# Fitting an antibody Fv to a KTSC domain-containing protein

A phenylalanine on a short helix marks this site on a KTSC domain-containing protein from Phyllobacteriaceae. Prolines precede it, a glutamate and an isoleucine follow along the helix, and arginines flank the patch. The binder is an antibody Fv with a heavy chain (HC) and a light chain (LC), each numbered sequentially rather than by an antibody scheme. All structures and binding effects described here are predicted, and none has been measured.

Target sequence: MPAPLPQRAPRLRGAVPRIRRQPIRSTSIHEVGYDPDTRMLDVKFIGGGLYRYADVPPFLHEALLIAPSPGRFVNERIRGRFGCHRIG

Starting design: VH: EVQLQQSGPELEKPGASVKISCMASGYDIAETLLNWVKQSNGKSLEWIGNIYPSRDYIRYNQKFKDKATLTVDKSSSTAYMQLKSLTSEDSAVYYCARPTPEYLYDQQFGYWGQGTSVTVSS VL: DIVMTQSPATLSVTPGDRVSLSCRASQSISNYLHWYQQKSHESPRLLIKYASESVIPSRFSGSGSGSDFTLSINSVEPEDVGVYYCQNGYSVPPTFGSGTKLEIK

Modelled complex:
């Protein structure tokens, strides 16, 4: 499945809390980070921006890490289903 | 037809180990999460953990991390759970379970094995 | 861990009654709530997923979101006897309620 299209997401104003990210093996996603206390999921796209998704259940972050196609997973289970801001 | 067929009842002594099997048919066992659930006293349900064989991914409930070991033999389409250092508190029915097909990574359990009774006697 | 509280523990009803079973989560789980039926000497059977999505067309319906959920049985039949469990599918670990036993008078 091709890379997910970037969402229309406004930039957040001011300082944004950092989330530690880790590389993921994908043709469309460079890194993924998740804070289980705030339930925020960061996705850094290859050749694209960094997006923060709000209120993402912990099990969906774990599913993303094991999905055969992380890009397809984001497109099918994350994009359009959670509030989103571009943060980089 | 998705089916999960578990091994038969076990009667064991305290301190022993037991290995329960769950044979999957009707799908590729390597391509979805397989979960294990303990039912104590015919009522209390507790999630033990799950395994995703395609990534050698195993997740344990903290309560069971020193009790249970999950494995899969892909060639026989069979998952296993080993319980070690058995006590009377391990007496229960144990189920394997997986999500419905449209949500392969979900934490809802659409297919269940028939259950394996483990009885630990003194 | 998220605690799931079910009430009542036992519900005795007459065939044909419309009944409701309550499930409460200790914190919001959005709509990641699943309902199971377990008949005597059987495995649990998934009835409702995501609070309201029926797995099998039936007399069972689910409602609620956040932390308060209800399973409704339109018209109870004798084969509905069993224990009904709600299950949090939001957190890791997923957790179950203690069940509501449905009995026929």
């Amino acid at each position: 499945m091709p890379a997910p299209l970037p969402q229309r997401a406004p930039r957040l104003r001011g300082a944004v809390p950092r989330i530690r990210r880790q590389p993921i093996r994908s043709t469309s996603i460079h890194e993924v980070g998740y804070d289980p206390d705030t339930r925020m999921l960061d996705v850094k796209f290859i050749g694209g921006g960094l997006y923060r998704y709000a209120d993402v259940p912990p099990f969906l972050h774990e599913a993303l890490l094991i999905a055969p196609s992380p890009g397809r997973f984001v497109n099918e289970r994350i994009r359009g289903r959670f509030g989103c801001h571009r943060i980089g | 037809e998705v089916q999960l067929q578990q091994s038969g009842p076990e009667l064991e002594k305290p301190g022993a180990s037991v290995k329960i099997s769950c044979m999957a048919s009707g799908y590729d066992i390597a391509e979805t999460l397989l979960n294990w659930v303990k039912q104590s006293n015919g009522k209390s349900l507790e999630w033990i953990g799950n395994i995703y064989p395609s990534r050698d991914y195993i997740r344990y409930n903290q309560k069971f991390k020193d009790k249970a070991t999950l494995t899969v033999d892909k060639s026989s389409s069979t998952a296993y759970m080993q319980l070690k250092s058995l006590t009377s508190e391990d007496s229960a029915v144990y189920y394997c379970a997986r999500p419905t097909p449209e949500y392969l990574y979900d934490q809802q359990f659409g297919y269940w094995g028939q259950g394996t009774s483990v009885t630990v006697s003194s | 861990d998220i605690v799931m509280t079910q009430s009542p523990a036992t519900l005795s009803v007459t065939p044909g009654d419309r009944v409701s079973l309550s499930c409460r989560a200790s914190q919001s789980i959005s709509n990641y709530l699943h309902w199971y039926q377990q008949k005597s000497h059987e495995s649990p059977r998934l009835l409702i997923k995501y609070a309201s999505e029926s797995v099998i067309p039936s007399r069972f319906s689910g409602s609620g979101s956040g932390s308060d959920f209800t399973l409704s049985i339109n018209s109870v039949e004798p084969e509905d006897v069993g224990v009904y469990y709600c299950q949090n599918g939001y957190s890791v670990p997923p957790t179950f309620g203690s069940g509501t036993k449905l009995e026929i008078k």

At the start, HC CDR-H2 gathers around target I66 and E62, while CDR-H3 reaches target F59, A63, I66, F73 and R77. The LC covers target R39 and P57 to F59. Each round modifies the best design so far and is compared with it.

## Round 1: LC S30G

LC S30, in CDR-L1, has no lasting contact with the target. With glycine in its place, predicted affinity is essentially unchanged. Glycine makes no contact either, so the serine side chain seems to contribute little. The starting design stays.

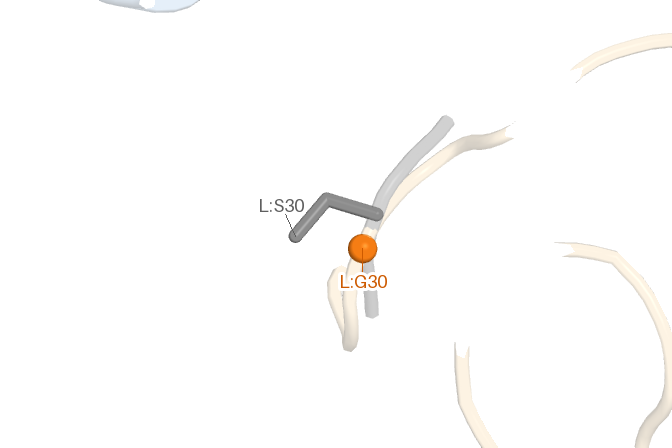
LC S30G, with no target residue near enough to draw; close-ups show the old side chain in gray, the new one in orange and target residues in blue. Here and below, any dashes link polar atoms that lie close in one sampled model; the text follows the consensus of the predictions, so the two can differ.

## Round 2: LC Y90K

LC Y90, in CDR-L3, hydrogen-bonds to target R39 and rests against R39, P57 and P58. Predicted affinity falls sharply with lysine, and the replacement is dropped.

This variant cannot be placed reliably on the target, so its contacts are unknown. Lysine probably misses the flat ring that suits prolines, and it would bring a positive charge toward an arginine.

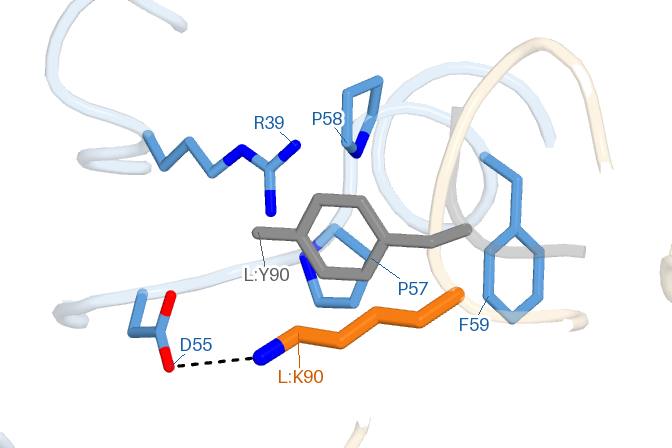
LC Y90K with target R39, D55, P57, P58 and F59.

## Round 3: HC L104P

HC L104 lies in CDR-H3 without engaging the target. The proline variant is predicted to bind more tightly and becomes the best design so far.

Proline does not engage the target either, but HC R55 gains a hydrogen bond to the backbone of target I66. Because proline restricts backbone rotation, it may hold the loop in a favorable shape, though the contacts cannot confirm that.

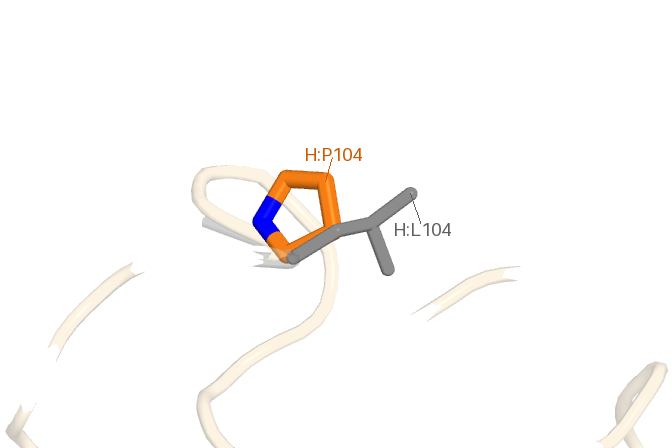
HC L104P, with no target residue within drawing range.

## Round 4: HC T32V and HC Y105L

HC T32, in CDR-H1, has no persistent target contact. HC Y105, in CDR-H3, now lies across target A63, I66, A67, P68 and F73. With both replacements, the design scores far above the best design so far, and the pair is carried forward.

HC L105 keeps to target A63, I66 and A67, giving up P68 and F73. HC V32 stays off the target, and its neighbor L33 loses touch with target I66. Predicted affinity thus rises as contact shrinks. A compact, branched side chain may fit this nonpolar helix face better than a ring, or valine may help support the loops. Neither replacement is tested alone, so the credit belongs to the pair.

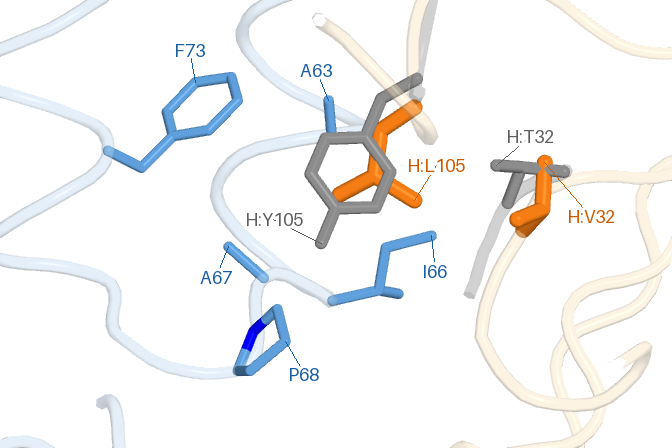
HC Y105L and T32V with target A63, I66, A67, P68 and F73.

## Round 5: HC Y103R

The ring of HC Y103, in CDR-H3, leans on target R77. Arginine here scores about level with tyrosine and is not adopted.

It still lies against R77, now with like charges close together. Arginines can stack through their flat ends, and that contact may offset the repulsion.

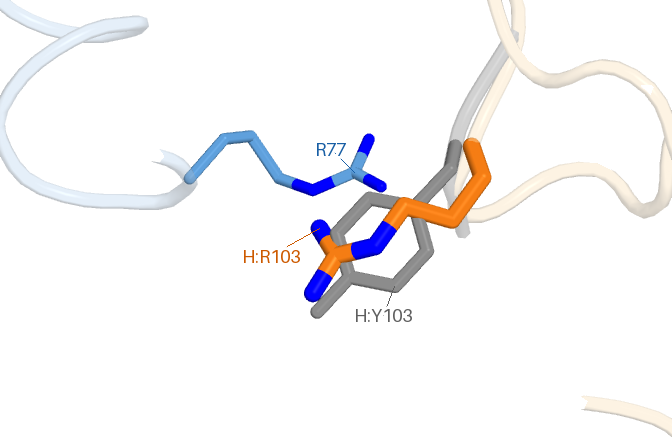
HC Y103R beside target R77.

## Round 6: HC Y52S and HC L105M

HC Y52, in CDR-H2, touches target I66, and HC L105 covers target A63, I66 and A67. The double variant is predicted to bind much more weakly and is set aside.

Serine still reaches I66, but methionine leaves the helix face for target P68, and HC R55 loses its hydrogen bond to the I66 backbone. New contacts do not compensate: HC L33 with target I66, LC V92 with target E62, and a backbone hydrogen bond between LC Y90 and target F59. A looser fit around I66 is a plausible cause, and either replacement could be responsible.

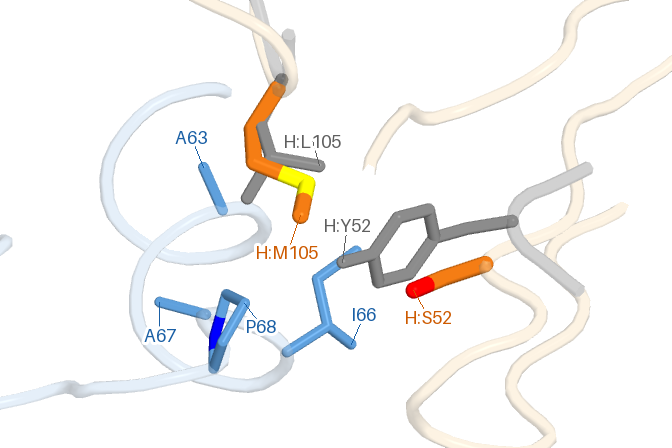
HC L105M and Y52S with target A63, I66, A67 and P68.

## Round 7: LC Y32F

LC Y32, in CDR-L1, sits against target P57 and F59. Removing its hydroxyl leaves predicted affinity about where it was, so tyrosine stays.

Phenylalanine keeps those contacts and adds target L60. The ring appears to be what matters on this nonpolar patch.

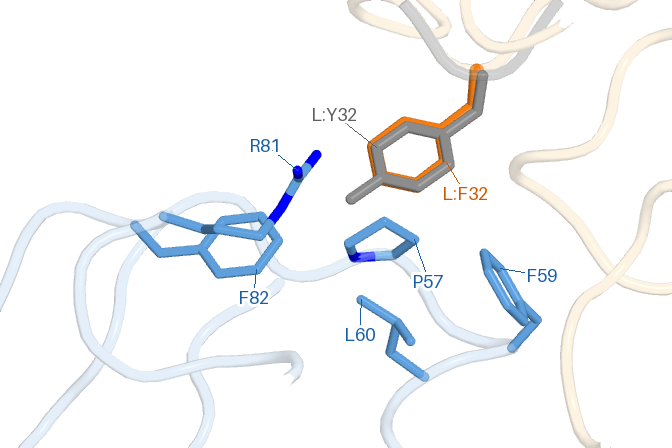
LC Y32F with target P57, F59, L60, R81 and F82.

## Round 8: LC S28N and LC Y32R

Both positions are in CDR-L1, where LC S28 makes no regular target contact and LC Y32 meets target P57 and F59. Predicted affinity is far lower with the two replacements, and neither is kept.

Asparagine only grazes target R39. Arginine still touches P57 and F59 but puts its charge near target R77. In the LC, V92 loses target F59, while S91 settles against target P58 and Y90 forms a backbone hydrogen bond with F59. Trading a ring for a positive charge here is the likelier problem, although the asparagine's effect cannot be separated from it.

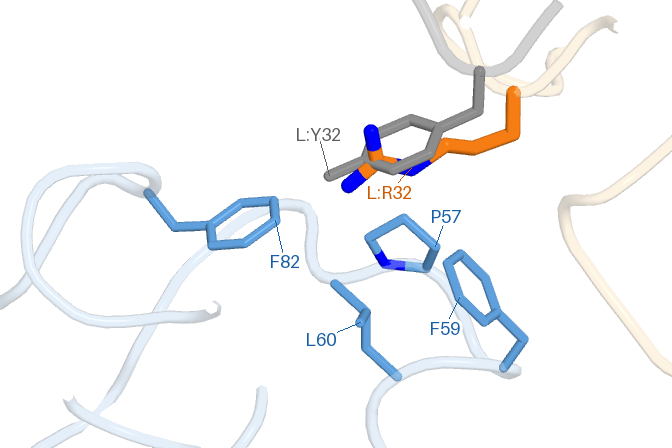
LC Y32R with target P57, F59, L60 and F82.

## Round 9: LC P93S

LC P93, in CDR-L3, has no sustained contact with the target. Serine is expected to help, and this variant becomes the best design so far.

Serine also stays clear of the target, but its surroundings change. LC Y90 gains the backbone hydrogen bond with target F59, LC V92 moves from F59 to target P58, and HC Y57 nestles against target E62. Removing proline's constraint may let the loop settle more comfortably. The hydrogen bond alone is an incomplete explanation, since it also appears in the variants of rounds 6 and 8.

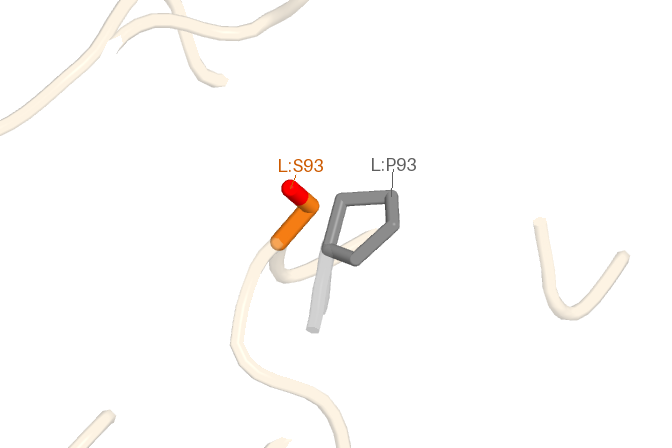
LC P93S, with no target residue close enough to appear.

## Round 10: HC Y103F and LC Y50L

Both old tyrosines meet target R77, HC Y103 by leaning on it and LC Y50, in CDR-L2, through a hydrogen bond. Together the replacements make little difference to predicted affinity and are not retained.

Phenylalanine spreads over target F59, L60, F73 and R77, while leucine loses contact with the target. HC D106 gives up its salt bridge to R77, and the backbone of HC E102 hydrogen-bonds to that arginine instead. The gains and losses may roughly cancel.

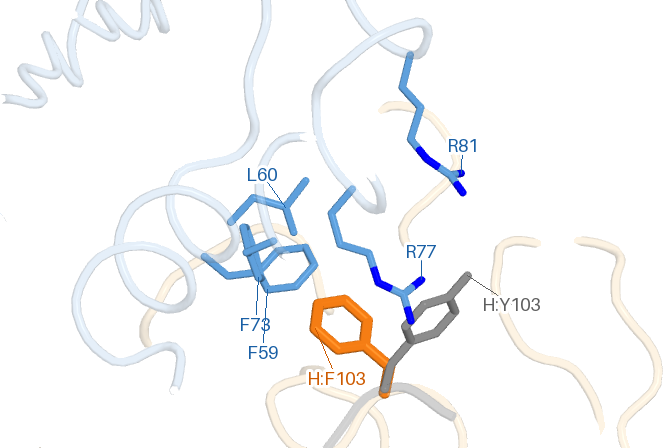
HC Y103F with target F59, L60, F73, R77 and R81.

## Round 11: LC S91D

LC S91, in CDR-L3, only brushes target P58 and F59. Aspartate is predicted to bind about as well, and serine remains.

The contact is just as faint afterward, suggesting that the new charge sits at the rim, where water can still surround it.

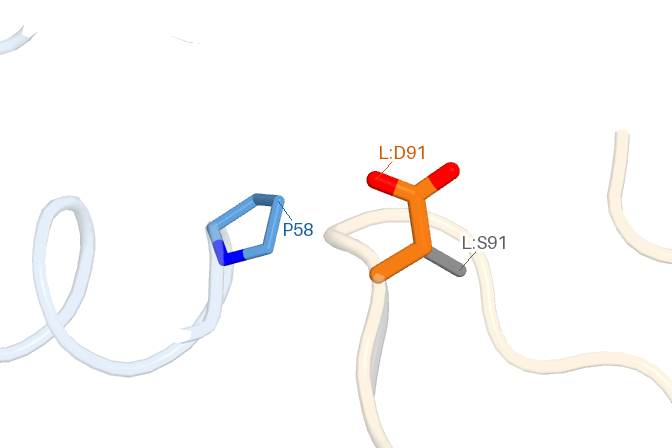
LC S91D near target P58.

## Round 12: HC Y57F

HC Y57, in CDR-H2, hydrogen-bonds to target E62 and rests on E62 and I66. Predicted affinity holds steady with phenylalanine, which is not taken forward.

The ring keeps its place without the hydrogen bond, and HC R59 draws closer against E62. An exposed hydrogen bond often adds little, because water can supply a substitute.

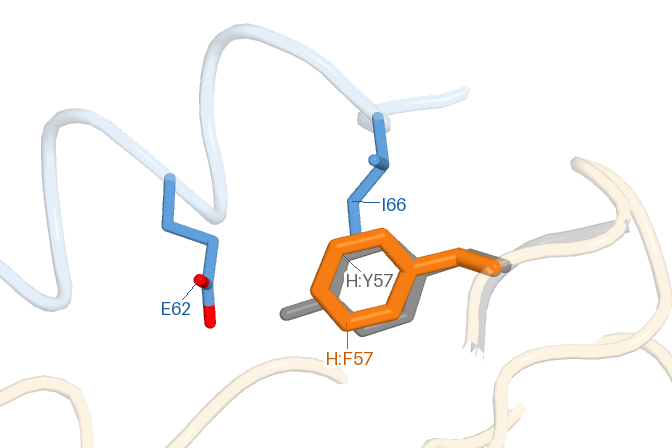
HC Y57F with target E62 and I66.

## Round 13: LC S91G

This replacement removes the side chain of LC S91, which skims target P58 and F59. The variant scores on a par with the best design so far and is not kept.

Glycine skims the same residues, while HC Y57 loses its hold on target E62 at no evident cost. As with aspartate, LC position 91 seems to ask little of its side chain.

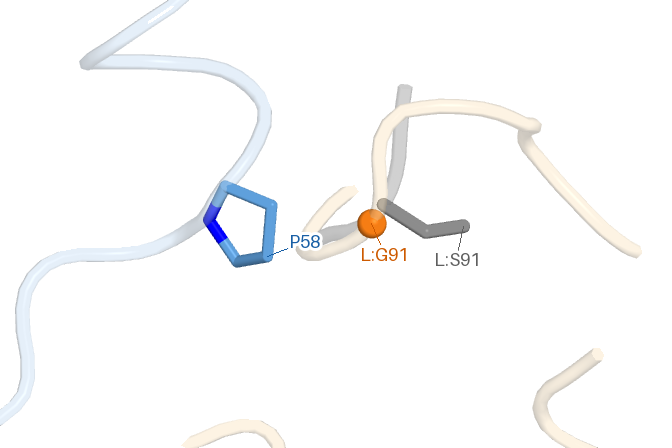
LC S91G near target P58.

## Round 14: HC S54G

HC S54 sits in CDR-H2 but does not itself engage the target. Glycine is expected neither to help nor to hurt, so serine stays. The position remains out of contact, and the loop apparently tolerates the extra flexibility.

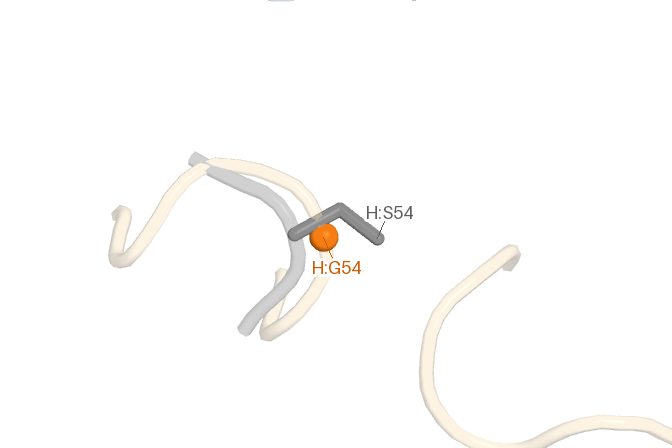
HC S54G, with no target residue near enough to show.

## Round 15: HC Y103D

Aspartate replaces HC Y103, the ring lying against target R77. Predicted affinity falls, and tyrosine is retained.

The aspartate does form a salt bridge with R77. Yet tyrosine, arginine and phenylalanine (the last tested with LC Y50L) all offer a broad surface to that residue, and all fare better. Surface contact therefore seems to matter more than charge here. HC D106 already pairs with R77, so a second acid may add little while paying to shed its water.

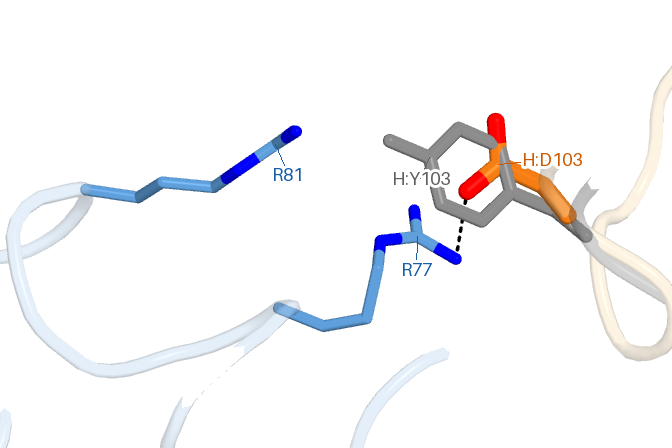
HC Y103D with target R77 and R81.

## Round 16: HC R59K

HC R59, in CDR-H2, forms a salt bridge with target E62. With lysine, predicted affinity is much the same, and arginine stays.

Lysine makes only glancing contact with E62. The salt bridge appears dispensable, at least while a positive charge remains nearby.

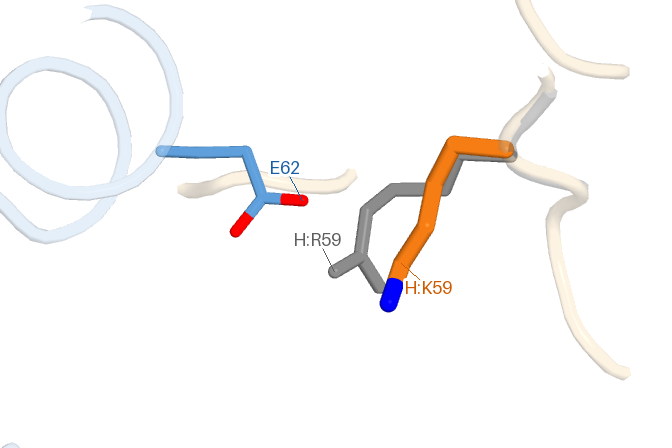
HC R59K beside target E62.

## Round 17: LC G89I

LC G89, in CDR-L3, lies just within reach of target F59. Isoleucine is expected to hurt binding and is not adopted.

It presses against F59, but HC Q107 loses its own contact with that ring. The added bulk probably crowds a spot where the two chains meet, or strains a backbone shape that glycine allows.

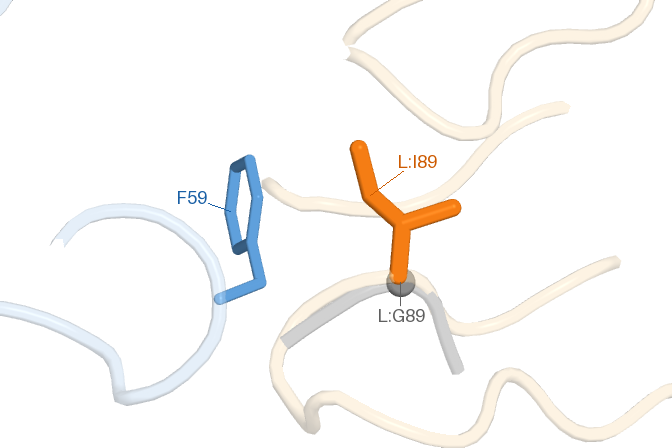
LC G89I beside target F59.

## The resulting design

The best design overall comes from round 9 and carries HC T32V, L104P and Y105L with LC P93S. Its predicted affinity is far higher than that of the starting design, and its interface is modelled with confidence. Among these replacements, only HC L105 contacts the target directly.

Final design: VH: EVQLQQSGPELEKPGASVKISCMASGYDIAEVLLNWVKQSNGKSLEWIGNIYPSRDYIRYNQKFKDKATLTVDKSSSTAYMQLKSLTSEDSAVYYCARPTPEYPLDQQFGYWGQGTSVTVSS VL: DIVMTQSPATLSVTPGDRVSLSCRASQSISNYLHWYQQKSHESPRLLIKYASESVIPSRFSGSGSGSDFTLSINSVEPEDVGVYYCQNGYSVSPTFGSGTKLEIK

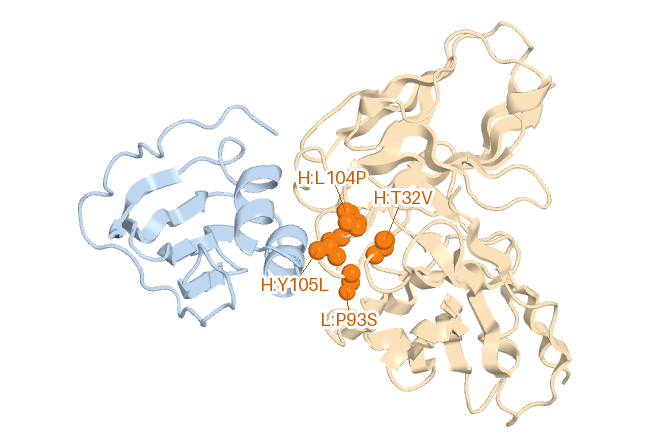
The whole final complex, with the target in pale blue, the binder in pale orange and side chains that differ from the start as orange spheres.

## What this target wants from a binder

The predictions favor close, nonpolar cover of the helix face at target A63, I66 and A67. Leucine at HC 105, introduced with HC V32, supplies it, while HC Y52 and Y57 flank I66 and HC R55 hydrogen-bonds to the target backbone.

Around target P57 to F59, they favor aromatic rings: tyrosine at LC 90, which also bonds to target R39, and tyrosine or phenylalanine at LC 32. Glycine at LC 89 appears to leave room for target F59 to meet HC Q107. Target R77 is best matched by a large side chain at HC 103, with HC D106 and LC Y50 as polar partners, whereas the bonds to target E62 look individually negotiable. Loop residues outside the contact surface count too, with proline favored at HC 104 and serine at LC 93.

The predictions argue against lysine at LC 90, isoleucine at LC 89 and aspartate at HC 103, and against the pairs HC Y52S with L105M and LC S28N with Y32R. An added contact or salt bridge is not enough to raise predicted affinity if it displaces a better fit.